# Mutating a nanobody against a SmpA/OmlA family protein

The target was a SmpA/OmlA family protein from Pseudomonadota: MRIEPFFAAVLLSACGAAENLQQATTMDMIERQVRMPKEALALTRYSRFYTAAKSGEVIGTYVASAHNDLPVGQRRWVKDIYHLPAIDDGGCFIVNVIFDPKTNRVTQAFCNGVA

The starting nanobody, numbered sequentially along its chain, was: QVQLVESGGGSVQAGGSLRLSCAASGNLSRVRSMGWFRQAPGKEREGVAALRLKSGSTYYADSVKGRFTVSLDNAKNTVYLQMNSLKPEDTALYYCAASFFTNKEVLLQKQFIYYWGQGTQVTVSA

The predicted pose of the binder on its target:
């Protein structure tokens, strides 16, 4: 897929589609690798949110309920870290995942802390 | 944006004490923890101490347990690092850090830190 200014103007969806495809590929890689924490539910029991941090790593935040109009079992790439679920504590109701795109590895998967 | 401003660094002889301060300002609504990292020349930046803002729970690297204390002044949005019984190996540039995460195992890992201060130098002479 090539991206050109003409495509960007008329085909923002094509540029956005290429980015969405890369995002989907990244999320697929994460979900194929991730080992959910021992106390967590299966991956599919979470609504799953992803973004790239400004350091370049991809952060996943999984919520064991529907959240921000995303049903359990569905996933969404959000604009930035401020748009990830902002839930304090909750233990394994919330799972956090860190993915390093330089190595294509999930490097961490861990529950929120408890009060 | 969040801004973190460190102060209190300096030179001290082994066995001495220093207290570092980190004033936080800006949009703190997503910040869940704050802490301190350090970087000695030629080494990777490493976690030293962290504090969860809501609960006040504290966490320390093994190398500083019992000597360093992290604390919070909520009224001033300021986190402190009291460093006692200082050793030459504590010599480093010390960074204030702020994170969106609350899990203790990750609070001292640099990849979870979203905001950094510019650092303040601590030098401990033998």
């Amino acid at each position: 897929m090539r991206i050109e200014p003409f495509f960007a103007a008329v085909l923002l969806s094509a540029c956005g589609a290429a980015e969405n495809l890369q995002q989907a590929t990244t999320m697929d890689m994460i979900e194929r690798q991730v080992r959910m924490p021992k106390e967590a539910l299966a991956l599919t029991r979470y609504s799953r949110f992803y973004t790239a941090a400004k350091s370049g790593e991809v952060i996943g935040t999984y919520v064991a309920s529907a959240h921000n109009d995303l049903p359990v079992g569905q996933r969404r790439w959000v604009k930035d870290i401020y748009h990830l679920p902002a839930i304090d504590d909750g233990g394994c109701f919330i799972v956090n995942v860190i993915f390093d795109p330089k190595t294509n590895r999930v490097t961490q998967a861990f529950c929120n802390g408890v009060a | 944006q969040v801004q973190l401003v460190e102060s209190g660094g300096g030179s001290v002889q082994a066995g001495g004490s220093l207290r570092l301060s980190c004033a936080a300002s800006g949009n703190l609504s997503r910040v869940r923890s704050m802490g301190w990292f350090r970087q000695a020349p030629g080494k990777e930046r490493e976690g030293v101490a962290a504090l969860r803002l809501k609960s006040g729970s504290t966490y320390y690297a093994d190398s500083v347990k019992g000597r360093f204390t992290v604390s919070l002044d909520n009224a001033k949005n300021t986190v402190y690092l009291q460093m006692n019984s200082l050793k030459p190996e504590d010599t480093a540039l010390y960074y204030c850090a702020a994170s969106f995460f609350t899990n203790k195992e990750v609070l001292l890992q640099k990849q979870f830190i979203y905001y950094w201060g510019q650092g303040t130098q601590v030098t401990v002479s033998a």

All structures and outcomes here were predicted computationally, and none was tested by experiment.

## CDR3 and the target's strands

The first mutation, Phe100Ile in the nanobody's CDR3 loop, was predicted to make a better binder than the starting design. The starting nanobody could not be placed reliably on the target, whereas the mutant settled with Ile100 lightly touching the target's Ile59 and Ile81. So little contact did not explain the gain by itself. Ile100 was carried forward.

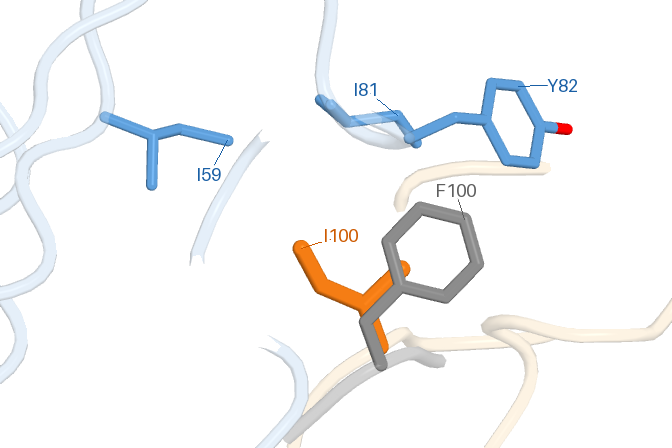
Phe100Ile, with the old side chain in gray, the new one in orange, and target residues Ile59, Ile81 and Tyr82 in blue. Each close-up shows one of several predicted models, with close polar atoms joined by dashes; the text follows the consensus of the predictions, so the two can differ.

With Phe112Tyr, predicted binding held about steady relative to the best design so far. Phe112 had rested against the target's Ile98, Gln108 and Phe110. Tyrosine lost Phe110 but formed a hydrogen bond to target Thr107, and the binder's Ile100 settled against target Ile81. The gains and the loss may have cancelled out, and the mutation was not kept.

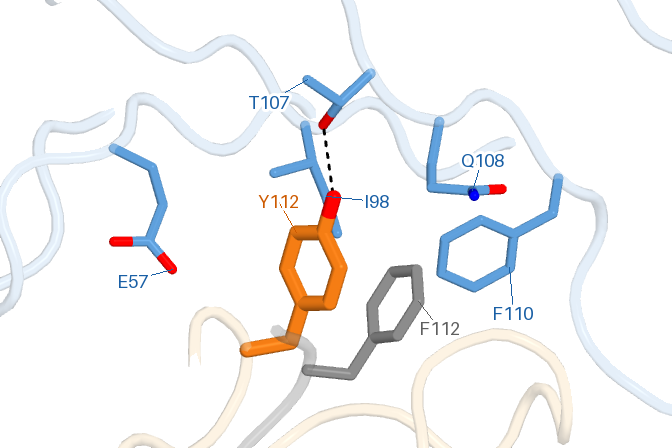
Phe112Tyr beside target residues Ile98, Thr107, Gln108 and Phe110.

The next design modelled Tyr114Phe, which appeared to enhance binding. Tyr114 had lain against the target's Ala53 and Ile81 and hydrogen-bonded to the backbone of its Lys54. Without the hydroxyl, the ring sat instead on the target's strand residues Ile59 and Ile98, while the binder's Ile100 packed against target Ile81. Covering these hydrophobic side chains probably outweighed losing the hydrogen bond and the contacts of binder Asn103 and Val106 with target Asn112 and Phe110. Phe114 was kept.

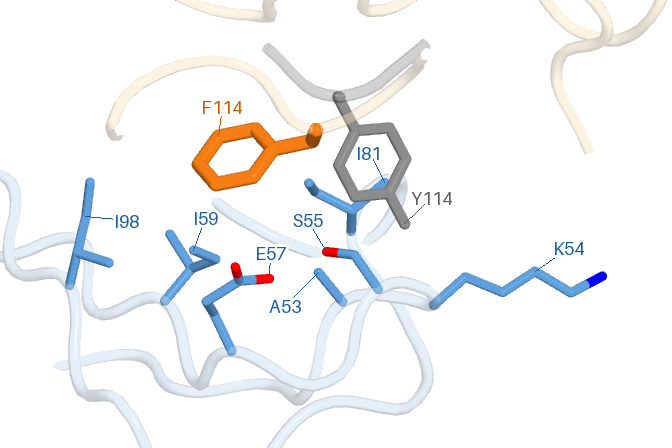
Tyr114Phe among target residues Ala53, Lys54, Ile59, Ile81 and Ile98.

Computed affinity after Phe114His stood below that of the best design so far. The smaller, more polar ring lost target Ile98 and only grazed Ile59, suggesting a poor match for this greasy patch. The binder's Asn103 and Val106 regained their contacts, and its Tyr115 hydrogen-bonded to target Tyr82, but these did not make up the difference. Phenylalanine stayed.

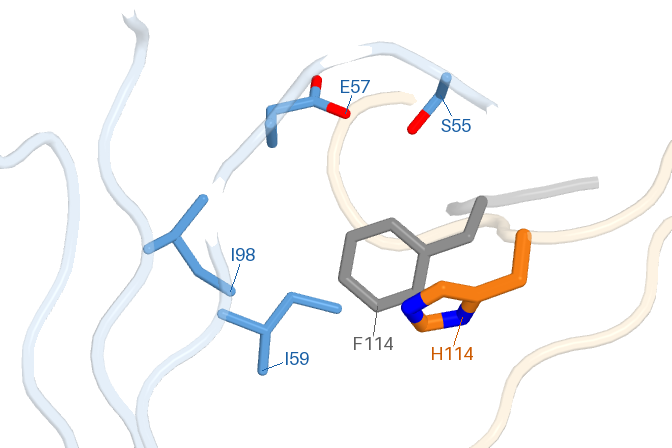
Phe114His with target residues Ser55, Glu57, Ile59 and Ile98.

## CDR3, from the acidic loop to the strands

Thr102Arg strengthened predicted binding. Threonine had only brushed Asp88 in a target loop, whereas the longer arginine lay against it and formed a salt bridge with neighboring Asp89. A positive charge reaching these acidic side chains was a likely source of the gain, although the binder's Arg30 also picked up contact with target Ile81. This became the best design so far.

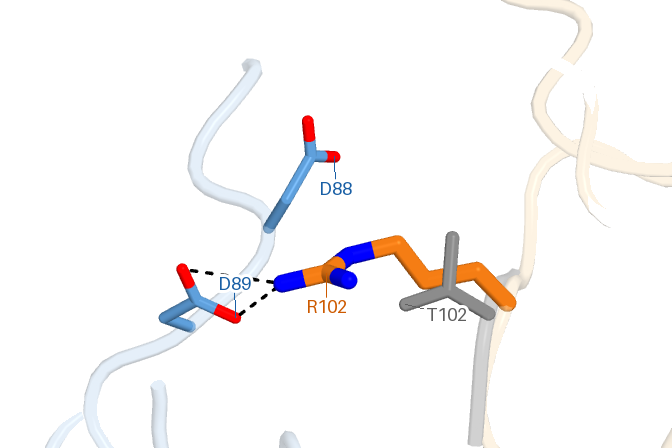
Thr102Arg beside target residues Asp88 and Asp89.

With Phe114Trp in place, the nanobody was expected to bind far worse. In the best design so far, Phe114 nestled among the target's Ala53, Glu57, Ile59 and Ile98. Tryptophan kept Ala53 and Ile59 but traded the others for Ile81. The binder's Gln1, Ile100 and Gln111 also lost their respective contacts with target Lys54, Ile59 and Gln108. The larger ring may not have fitted the same spot, and it was dropped.

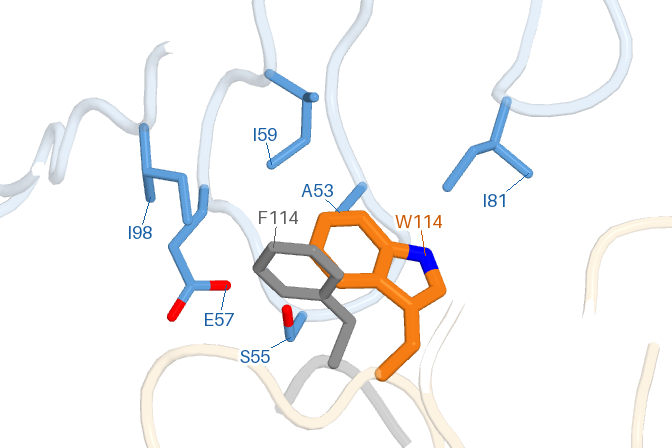
Phe114Trp among target residues Ala53, Glu57, Ile59, Ile81 and Ile98.

Against the best design so far, Gln109Lys was predicted to leave binding essentially unchanged. Neither side chain made a lasting contact with the target, so the new charge apparently had no partner. The binder's Ile100 slipped off target Ile59 at no evident cost. The mutation was not adopted.

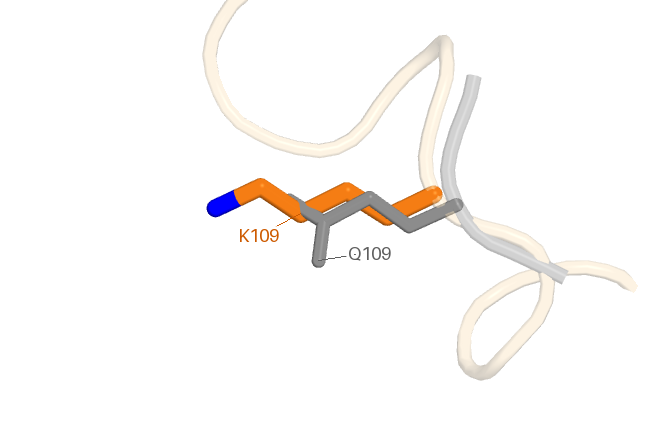
Gln109Lys, with no target residue near enough to be shown.

With Phe114Lys, modelled binding deteriorated sharply. In place of the ring's contacts with target Ala53, Glu57, Ile59 and Ile98, lysine formed a salt bridge with target Asp80 and leaned on Ile81, and the nanobody docked differently. The new charge pair seemed a poor substitute for hydrophobic packing, so Phe114 remained.

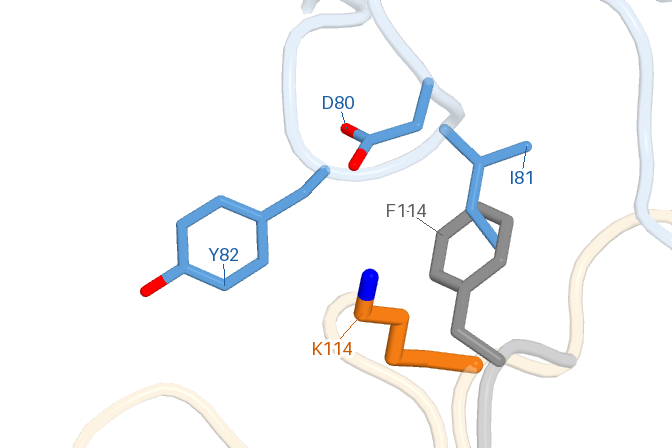
Phe114Lys near target residues Asp80, Ile81 and Tyr82, with the old binder superimposed on the new pose.

Phe112Thr was modelled next, and it appeared to enhance binding greatly. Threonine kept the contacts with target Gln108 and Phe110 while giving up Ile98. Around it, the binder's Asn103 gained target Asn112, Val106 gained target Phe110, Gln111 moved from target Gln108 to Thr107, and Ile100 lost target Ile59. Since phenylalanine and tyrosine had performed alike here, a smaller side chain may have let CDR3 settle more comfortably along the strand. Thr112 was carried forward.

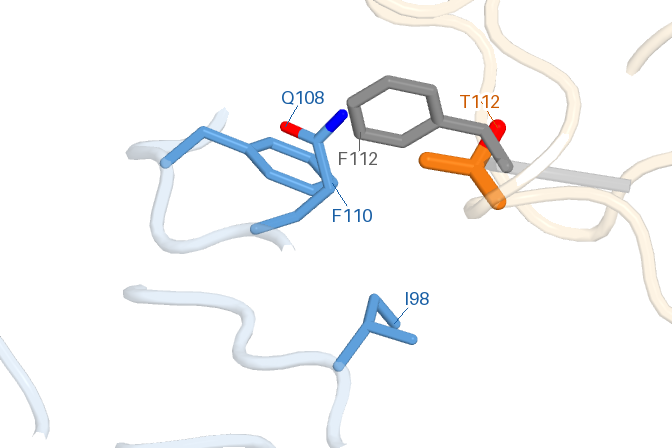
Phe112Thr beside target residues Ile98, Gln108 and Phe110.

## Across the CDR loops

Predicted affinity after Arg32His in CDR1, together with Arg102His and Ile113Tyr in CDR3, stood far below that of the best design so far. Arg32 had packed against target Asp88 and formed a salt bridge with it, but His32 hardly reached it. His102 kept the packing and backbone hydrogen bond that Arg102 had most recently made with Asp88, and also lay against target Asp89. Tyr113 lost isoleucine's faint touch on target Glu57.

Histidine is shorter than arginine and mostly uncharged, which made the lost salt bridge a reasonable suspect, though no mutation was tested alone. All three were discarded.

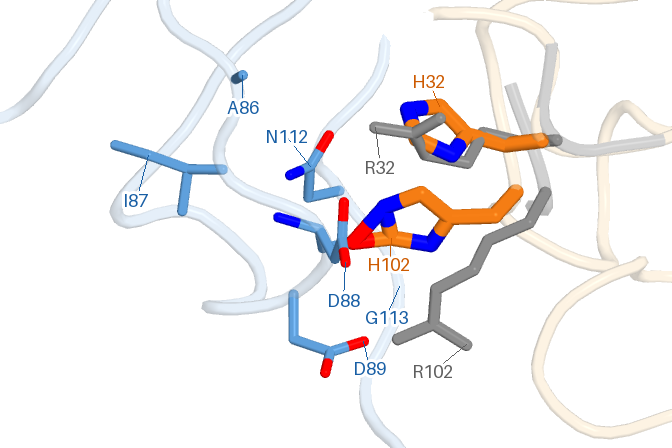
Arg102His and Arg32His around target residues Ala86, Ile87, Asp88 and Asp89.

Combining Ser29Arg, Phe101Gln and Thr112His severely weakened predicted binding. Beforehand, Ser29 had grazed target Tyr82, Phe101 had covered target Asn96, Ile98 and Phe110, and Thr112 had met target Gln108 and Phe110. The mutant had no trustworthy placement, leaving no new contacts to compare. Losing the ring at 101 or restoring bulk at 112 could have mattered, as could the new charge at 29. None was kept.

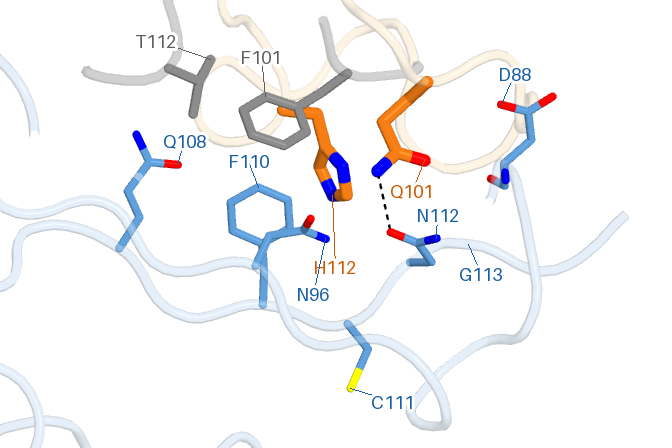
Phe101Gln and Thr112His with target residues including Asn96, Gln108 and Phe110.

With Phe114Tyr restoring the original residue, the nanobody was expected to bind much worse. The ring left target Glu57 and Ile98 for Ile81, as tryptophan had. The binder's Tyr115 gained a hydrogen bond to target Tyr82, but its Arg30, Asn103 and Thr112 lost packing against target Ile81, Asn112 and Gln108, respectively. A single hydroxyl seemed enough to displace the ring from its hydrophobic seat, and Phe114 was retained.

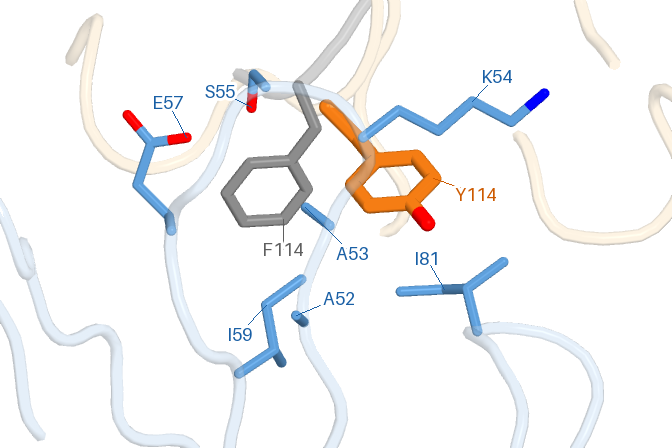
Phe114Tyr among target residues Ala53, Glu57, Ile59 and Ile81.

Against the best design so far, Ser33Ala in CDR1, Leu53Ile in CDR2 and Gln109Lys in CDR3 were together predicted to give a better binder. Positions 33 and 53 had no persistent target contact before or after, and position 109 only skimmed target Gln108 in both designs. The binder's Asn103 even lost its packing against target Phe110 and Asn112, so the contacts did not explain the gain. Gln109Lys alone had been neutral in an earlier design, and an indirect effect on loop shape was one possibility. All three were carried forward.

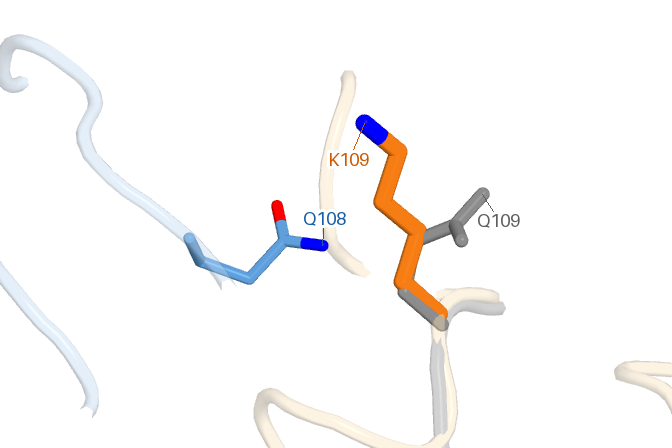
Gln109Lys beside target residue Gln108.

## The target's helix and nearby strands

With Arg30Ser in CDR1, computed binding deteriorated. Arg30 had hydrogen-bonded to the target's backbone at Ile81, Leu84 and Pro85 while lying against Ile81, Tyr82 and Ala86. Serine retained only Tyr82, probably because it was too short to span the helix and the loop that follows. Renewed contact between binder Asn103 and target Phe110 did not compensate, and arginine stayed.

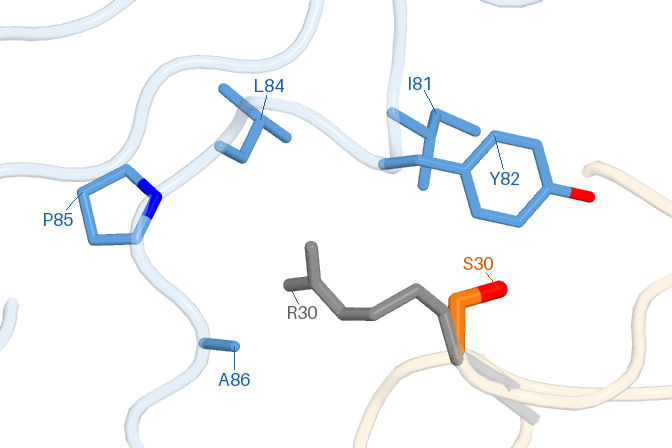
Arg30Ser with target residues Ile81, Tyr82, Leu84, Pro85 and Ala86.

Another design modelled Asn27Met, Asn103Tyr and Phe114Leu together, and they appeared to impair binding greatly. Met27 preserved both the packing and the backbone hydrogen bond to target Tyr82. Tyr103 exchanged asparagine's hydrogen bond to the backbone of target Cys111 for packing against Asn112 and Gly113. Leu114 held target Ala53 and Ile59 but lost Glu57 and Ile98. The losses at 103 and 114 were both plausible causes that this design could not separate, and it was set aside.

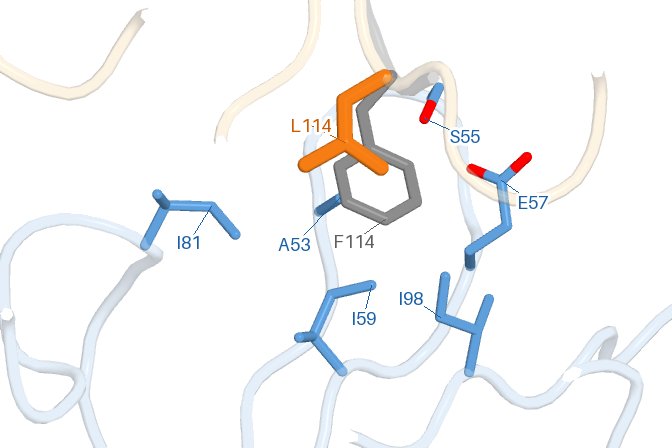
Phe114Leu among target residues Ala53, Glu57, Ile59 and Ile98.

Predicted affinity after Arg30Phe stood far below that of the best design so far. The ring rested on target Ile81 and Tyr82, but it lost Ala86 and could not donate arginine's hydrogen bonds. Binder Asn103 again picked up target Phe110, while binder Asn27 lost its backbone hydrogen bond to target Tyr82. That extra disturbance may explain why phenylalanine cost more than serine. Arg30 was retained.

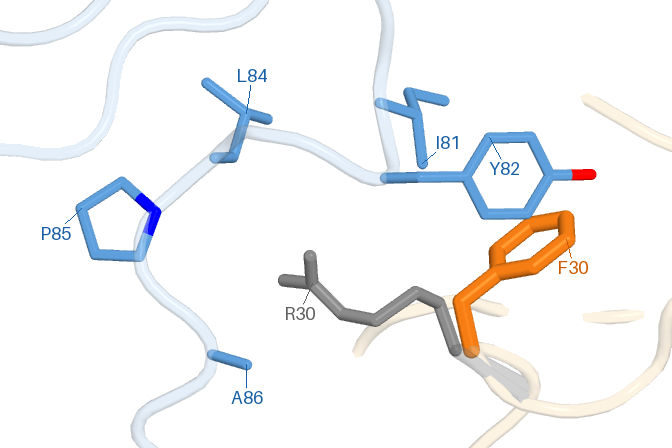
Arg30Phe with target residues Ile81, Tyr82, Leu84, Pro85 and Ala86.

## The whole interface

The best design overall carried Ser33Ala, Leu53Ile, Phe100Ile, Thr102Arg, Gln109Lys, Phe112Thr and Tyr114Phe. It had a confidently modelled interface and was predicted to bind far better than the starting nanobody.

Its sequence was: QVQLVESGGGSVQAGGSLRLSCAASGNLSRVRAMGWFRQAPGKEREGVAALRIKSGSTYYADSVKGRFTVSLDNAKNTVYLQMNSLKPEDTALYYCAASIFRNKEVLLKKQTIFYWGQGTQVTVSA

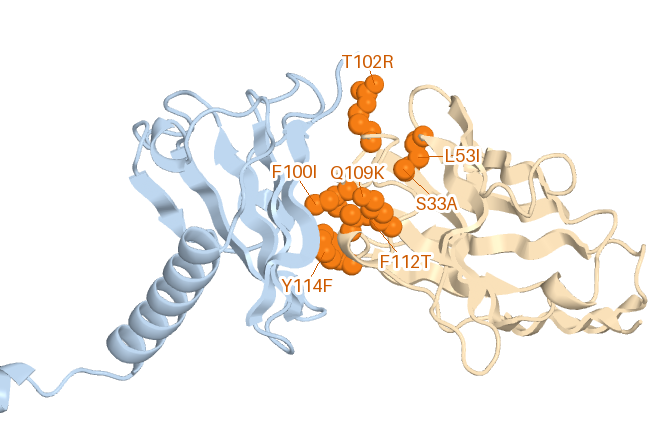
The final complex, with the target in pale blue, the binder in pale orange, and side chains that differ from the start as orange spheres.

On the target's strands, the predictions favored closely fitted hydrophobic groups from CDR3. The clearest preference was for Phe114, the only residue tried at that position that packed against target Ile98. Position 112 did much better with a small threonine than with phenylalanine or tyrosine, and in the final model it touched target Ile98 and Phe110. The binder's Phe101 and Val106 also covered Phe110, and its Asn103 bonded to the backbone of target Cys111, though none of these was mutated alone.

Along the target's helix and acidic loop, the predictions favored isoleucine over phenylalanine at binder position 100, beside target Ile81, and long, positively charged hydrogen-bond donors nearby. The binder's Arg30 reached the target backbone at Ile81, Leu84 and Pro85, and its Arg102 paired with target Asp89. Its Arg32 paired with target Asp88, although the evidence for its importance came only from a combined change.

The predictions argued against adding a hydroxyl, polarity, charge or bulk at binder position 114, placing a large ring at 112, or replacing Arg30 with a short or purely hydrophobic side chain. New hydrogen bonds and salt bridges did not pay off when the binder gave up hydrophobic packing on the strands to make them.